User: The target is ImmR, a helix-turn-helix transcriptional regulator from Coriobacteriaceae, possibly just one domain of it.

Target sequence: MNNQSLGTMIRALRTERGMTQLDLARQMGVTDKAVSNWERDLSIPDVSSLPRLAGLLGVSVEELLQAKGIAREGGRGRRPQGA

Starting minibinder: SEEEADDAEAAADEESGDPMTVEKAARMMRYQFRKLKRQSKTPEQFETLYNLMIVAYGMGFFNVLGVSDEKFDEYTADIDKKYKEHKAALKAAQ

Where is the site?

Model: The binder's second and third helices cover the target's stretch from Asp41 to Pro51 and a hydrophobic patch including Val61, Leu65 and Ile70. The structures and binding effects here, however plausible, are computed rather than measured.

User: With the starting binder as the baseline, what do Met20Thr, Met28Gly, Gln39His and Leu52Phe do?

Model: Met20 touches target Leu42, Met28 touches Ser43, Gln39 grazes Ser48, and Leu52 nestles among Val47, Leu50, Pro51, Val61, Leu65 and Ile70. Predicted binding is far weaker, with no reliable placement of the binder. Phenylalanine may crowd that patch, or glycine may loosen helix 2.

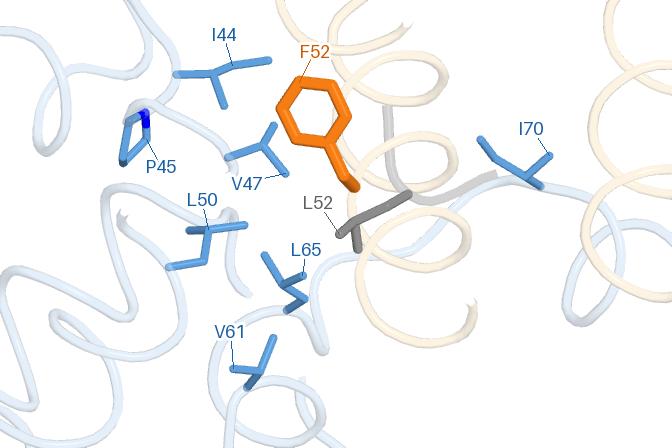
Leu52Phe near target Val47, Val61 and Leu65, with the old side chain gray, the new one orange and target residues blue. In every panel, a dashed line is a polar contact in that particular model; the description keeps to bonds found in a majority of the models.

User: What about Gln32Trp and Phe72Trp?

Model: Gln32 lies against target Asp46 and Val47, hydrogen-bonding to Val47's backbone; Phe72 has no lasting target contact. The pair is expected to hurt badly. The binder shifts and Trp72 reaches target Arg78. Trp32 keeps the packing but lacks the hydrogen bond, a plausible cost.

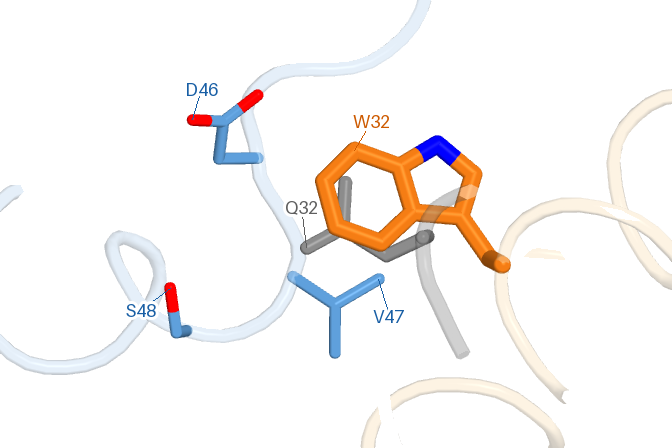
Gln32Trp beside target Asp46, Val47 and Ser48.

User: And Glu14Asp, Met28Ser, Leu36Ala and Asn51Leu?

Model: Glu14's backbone hydrogen-bonds to target Asn37, Met28 meets Ser43, Leu36 meets Val47, and Asn51 brushes Ile70 and Ala71. Predicted binding is about unchanged. Ser28 and Ala36 lose contact, but in a shifted pose Asp14 reaches target Ser43 and binder Leu49 reaches Val47, perhaps compensating.

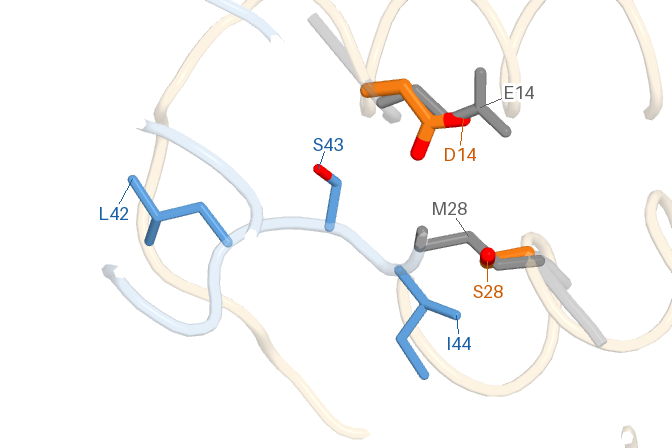
Glu14Asp and Met28Ser near target Leu42, Ser43 and Ile44.

User: How do Asp6Glu and Met28Leu fare?

Model: Asp6 makes no steady target contact, while Met28 rests on target Ser43. The variant is predicted to bind about as well as the baseline. Leu28 only grazes target Leu42, suggesting that methionine's contact is dispensable.

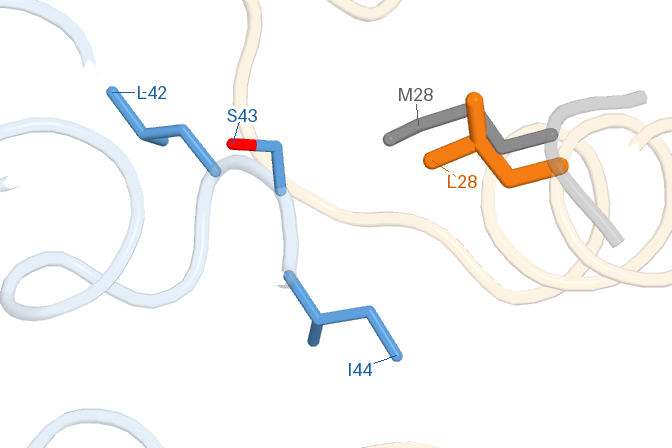
Met28Leu beside target Leu42, Ser43 and Ile44.

User: What happens with Asp69Glu and Thr76Ile?

Model: Both sit in helix 4, where Asp69 skims target Arg78 and Thr76 has no regular partner. This variant is predicted to bind far better and becomes the baseline. Neither new residue holds a target contact, so the cause is unclear. The pose shifts: binder Met20 gains target Ser43, Met59 gains Leu6, and Asn63 hydrogen-bonds to Gln4's backbone, while binder Leu52 leaves Val47 and Leu50.

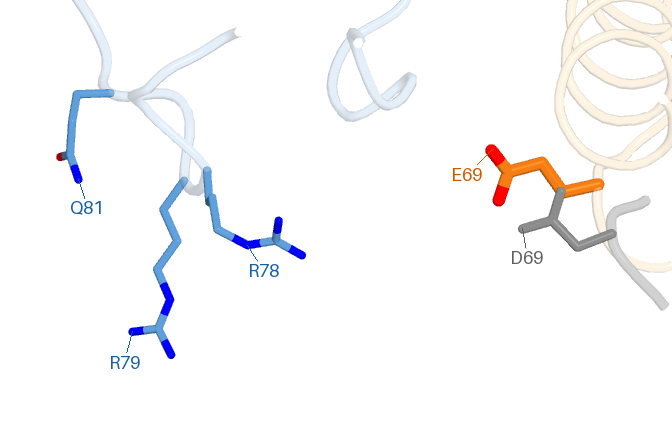
Asp69Glu near target Arg78, Arg79 and Gln81.

User: What of Glu15Tyr, Gly17Lys, Gln39Ser and Asn63His?

Model: Glu15 lightly touches target Lys33 and Asn37, Gly17 Leu42, and Gln39 Asp46 and Ser48. Asn63 contacts target Asn3 and bonds to Gln4. The set is predicted to destabilize the complex greatly. The binder moves, His63 loses both contacts, and Lys17 approaches target Arg40. The missing bond and the repulsion between positive charges may both contribute.

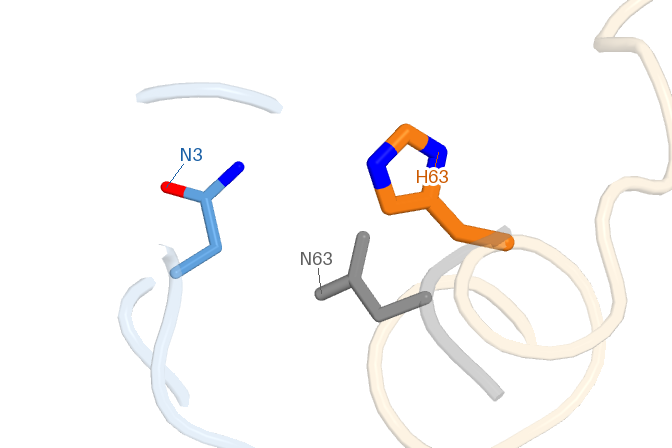
Asn63His near target Asn3, with the old binder overlaid on the new pose.

User: And Ser16Glu, Lys24Phe, Leu52Asn and Val64Ala?

Model: Ser16 brushes target Asn37 and Leu42, and Lys24 hydrogen-bonds to Leu42's backbone. Leu52 contacts target Pro51, Val61 and Ile70, and Val64 contacts Asp41. This is a much poorer predicted binder, without a dependable pose. Phenylalanine cannot make lysine's bond, and polar asparagine probably suits the hydrophobic patch poorly, though neither is isolated.

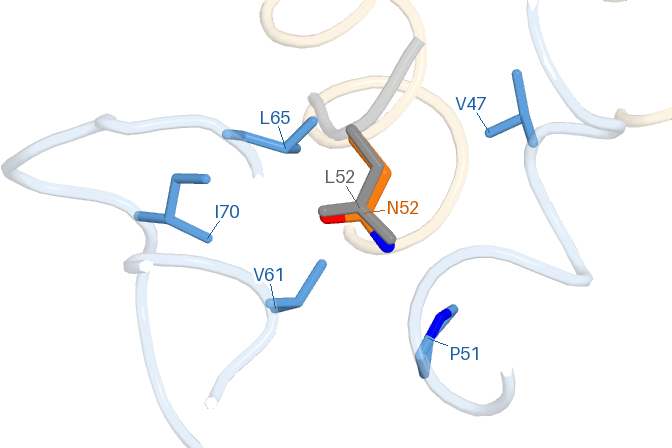
Leu52Asn overlaid on the baseline pose, near target Pro51, Val61 and Ile70.

User: What do Glu15Ala, Ala25Gly, Leu36Ile and Ala77Lys do?

Model: Glu15 skims target Lys33 and Asn37, Leu36 leans on Val47, and neither alanine engages the target. Predicted binding stays roughly level. Ala15's backbone bonds to target Lys33, and Ile36 still covers Val47, as might be expected of a similar hydrophobic side chain.

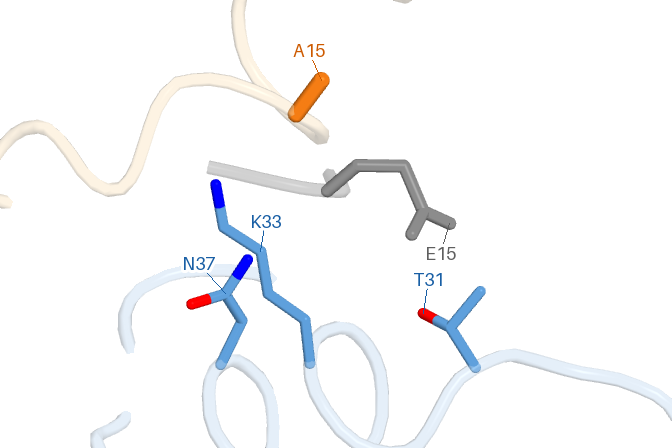
Glu15Ala near target Thr31, Lys33 and Asn37.

User: How about Glu14Leu and Gln39Tyr?

Model: Glu14 has its backbone bond to target Asn37, and Gln39 just reaches Asp46 and Ser48. Together the changes are expected to hurt substantially. Leu14 loses the bond, and Tyr39 presses on target Ser48 while binder Leu49 leaves it. The bulky ring may nudge the binder aside, since Met59 also loses target Leu6.

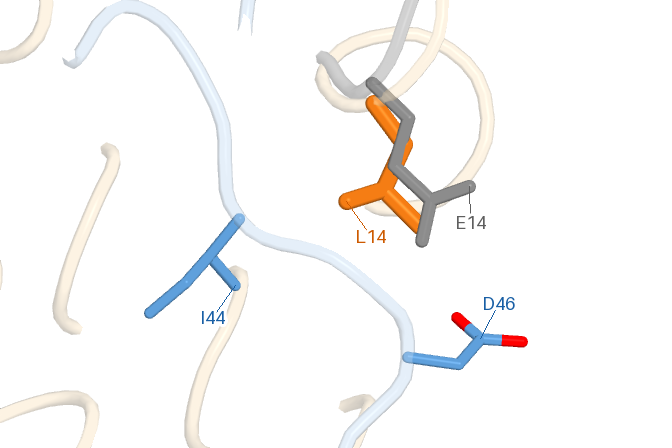
Glu14Leu near target Ile44 and Asp46, with the old binder overlaid on the new pose.

User: And Asp13Gly with Met28Gln?

Model: Asp13 grazes target Leu42, and Met28 sits against Ser43. The pair is expected to make little difference. Gly13 loses contact, while Gln28 hydrogen-bonds to target Ile44's backbone. A new bond need not pay, perhaps because it replaces bonds to water.

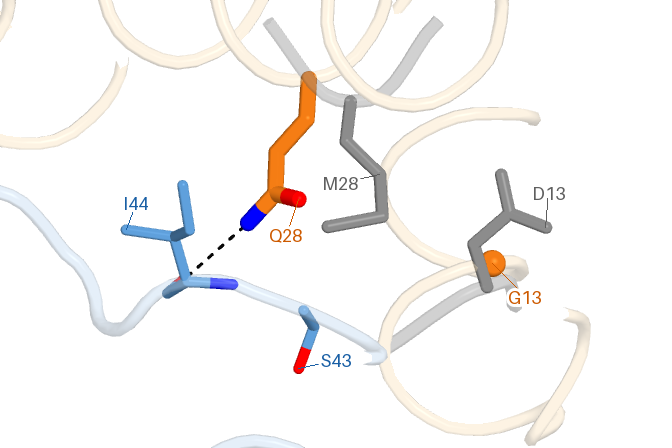
Met28Gln and Asp13Gly near target Ser43 and Ile44.

User: What comes of Glu14Lys, Lys35Gln, Leu49Lys and Asn63Gln?

Model: Glu14 bonds to target Asn37, Lys35 forms a salt bridge with Asp46, Leu49 covers Ser48, and Asn63 holds Asn3 and Gln4. The variant is predicted to bind far worse. In a shifted pose, Lys49 hydrogen-bonds to target Ser48, but Gln35 and Gln63 lose contact and Lys14 only brushes Asn37. One likely cost is that neutral glutamine cannot offset target Asp46's charge.

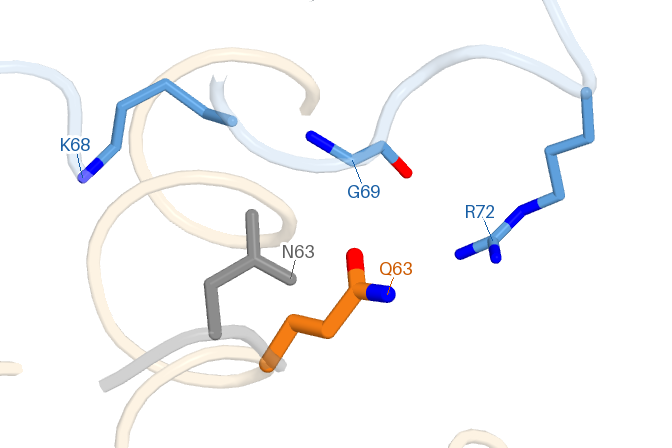
Asn63Gln near target Lys68, Gly69 and Arg72, with the old binder overlaid on the new pose.

User: What about Leu36Met and Gln39Arg?

Model: Leu36 rests on target Val47, with Gln39 at the fringe of Asp46 and Ser48. Predicted binding is much weaker. Met36 keeps its contact, and Arg39 forms no salt bridge with target Asp46. The binder shifts, taking Met59 off target Leu6 and Leu65, but the local contacts do not explain why.

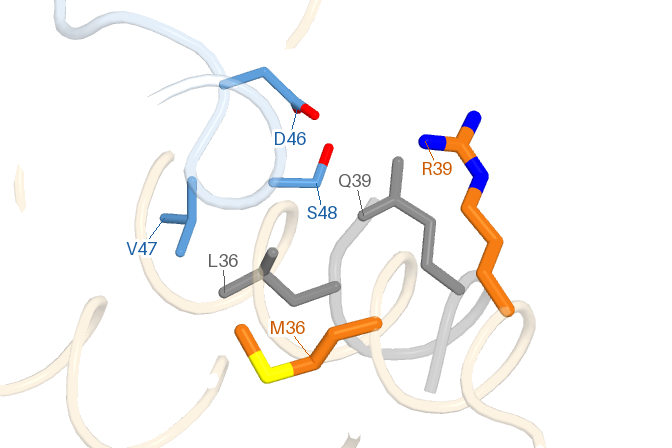
Gln39Arg and Leu36Met beside target Asp46, Val47 and Ser48.

User: And Gln32Lys with Val64Leu?

Model: Gln32 hydrogen-bonds to both target Asp46 and Val47's backbone, and Val64 touches Asp41. These changes are predicted to destabilize the complex severely. Lys32 makes neither bond, Leu64 moves to target Ser5, and binder Lys24 and Asn63 lose their hydrogen bonds. As with tryptophan, the result suggests that glutamine's amide fits here, and a complementary charge seems no substitute.

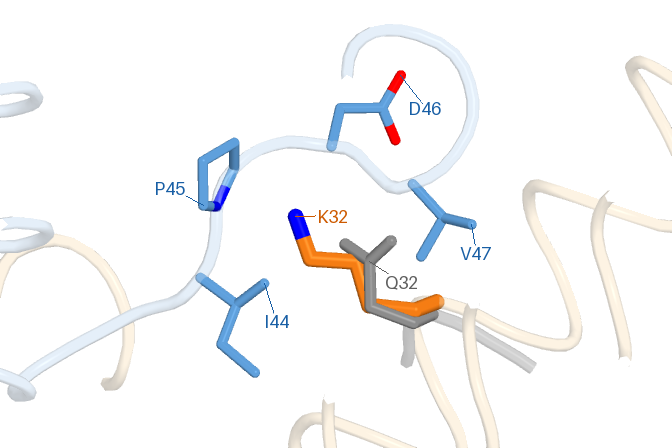
Gln32Lys beside target Ile44, Pro45, Asp46 and Val47.

User: How do Met28Leu, Val55Ala, Gly60Ala and Glu70Ala fare?

Model: Met28 contacts target Ser43, and Val55 contacts Leu65, Ala67 and Ile70. Gly60 and Glu70 have no steady target partners. The combination is a better predicted binder and becomes the baseline. Ala55 retains only target Leu65, Ala60 grazes Ile44, and binder Met20 gains Ile44; Leu28 and Ala70 make no lasting contact. Alanine favors helices more than glycine or valine does, so a steadier helix 3 is one possible explanation.

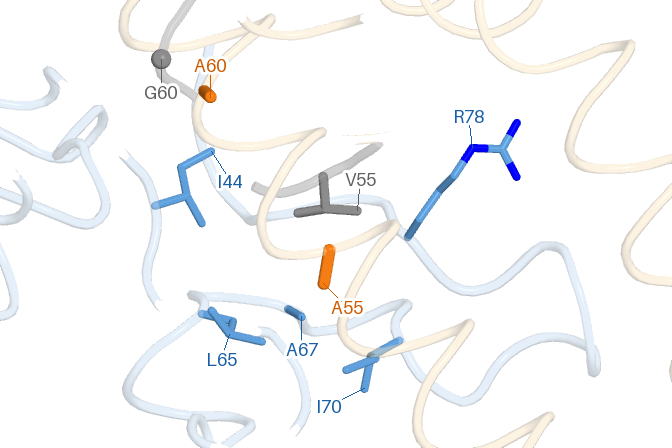
Val55Ala and Gly60Ala near target Ile44, Leu65, Ala67 and Ile70.

User: What do Ala55Arg and Phe62Ile do?

Model: Ala55 touches target Leu65, while Phe62 has no consistent target contact. The variant is predicted to bind about equally well. Arg55 keeps the packing and adds a hydrogen bond to target Leu65's backbone, so this position apparently has room for a long side chain.

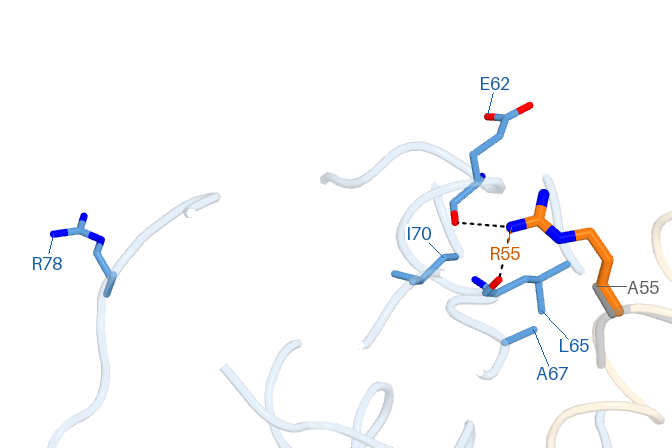
Ala55Arg near target Glu62, Leu65 and Ala67.

User: And Tyr57Val, Phe62Ser, Val64Lys and Tyr83Thr?

Model: Tyr57 lies on target Ile44 and Val64 on Asp41; Phe62 and Tyr83 do not engage the target. The set is expected to hurt considerably. Lys64 bonds to target Arg40's backbone, but Val57 scarcely reaches Ile44, and the shifted binder loses Met20's packing and Asn63's bond. Removing three aromatic rings may also weaken the binder's own fold.

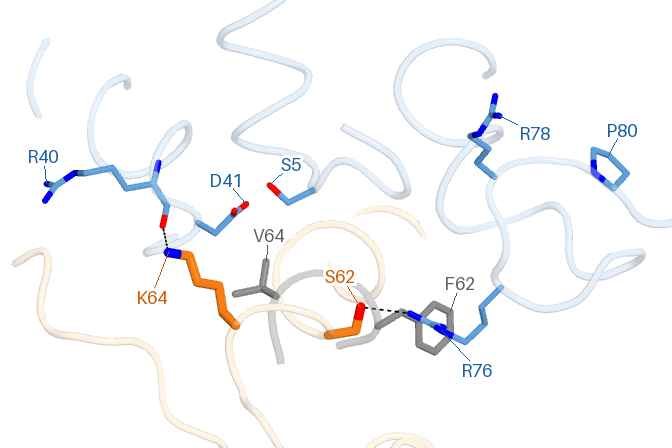
Val64Lys and Phe62Ser near target Ser5, Arg40, Asp41 and Arg76.

User: Which design comes out best?

Model: The one carrying Asp69Glu and Thr76Ile, plus Met28Leu, Val55Ala, Gly60Ala and Glu70Ala. It is predicted to bind far better than the starting binder, with a confidently modelled interface in which Glu69 now forms a salt bridge with target Arg79.

Its sequence: SEEEADDAEAAADEESGDPMTVEKAARLMRYQFRKLKRQSKTPEQFETLYNLMIAAYGMAFFNVLGVSEAKFDEYIADIDKKYKEHKAALKAAQ

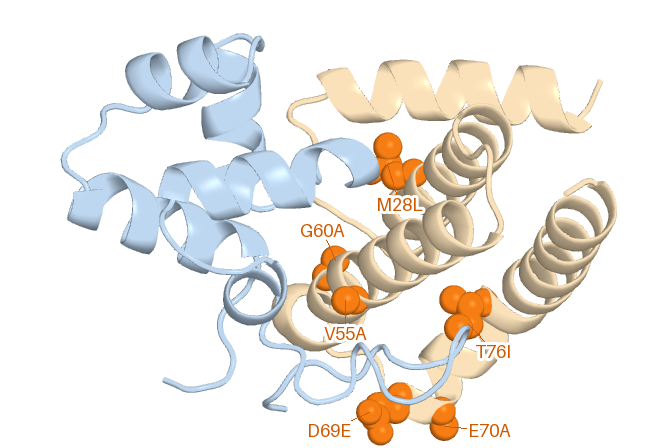
The final complex, with the target pale blue, the binder pale orange and changed side chains as orange spheres.

User: What does this target want from a binder?

Model: The predictions favor hydrophobic packing framed by well-placed polar groups, although grouped changes leave individual credit uncertain. Binder Leu52 covers target Pro51 and Val61, Leu36 and Met53 cover Val47, Tyr57 and Met20 cover Ile44, and Met59 spans Leu6 and Leu65.

For polar contacts, they favor glutamine at binder position 32 against target Asp46 and Val47, lysine at 35 for Asp46, lysine at 24 for Leu42's backbone, and asparagine at 63 for Gln4's backbone. Alanine at 55 and 60 and glutamate at 69 belong to the best design, while positions 28 and 55 tolerate variety.

The predictions argue against giving up those polar bonds, putting an aromatic or polar residue at 52, or shrinking Tyr57. Replacing Gln39 or Val64 also calls for caution, since every variant that does so is a much poorer predicted binder.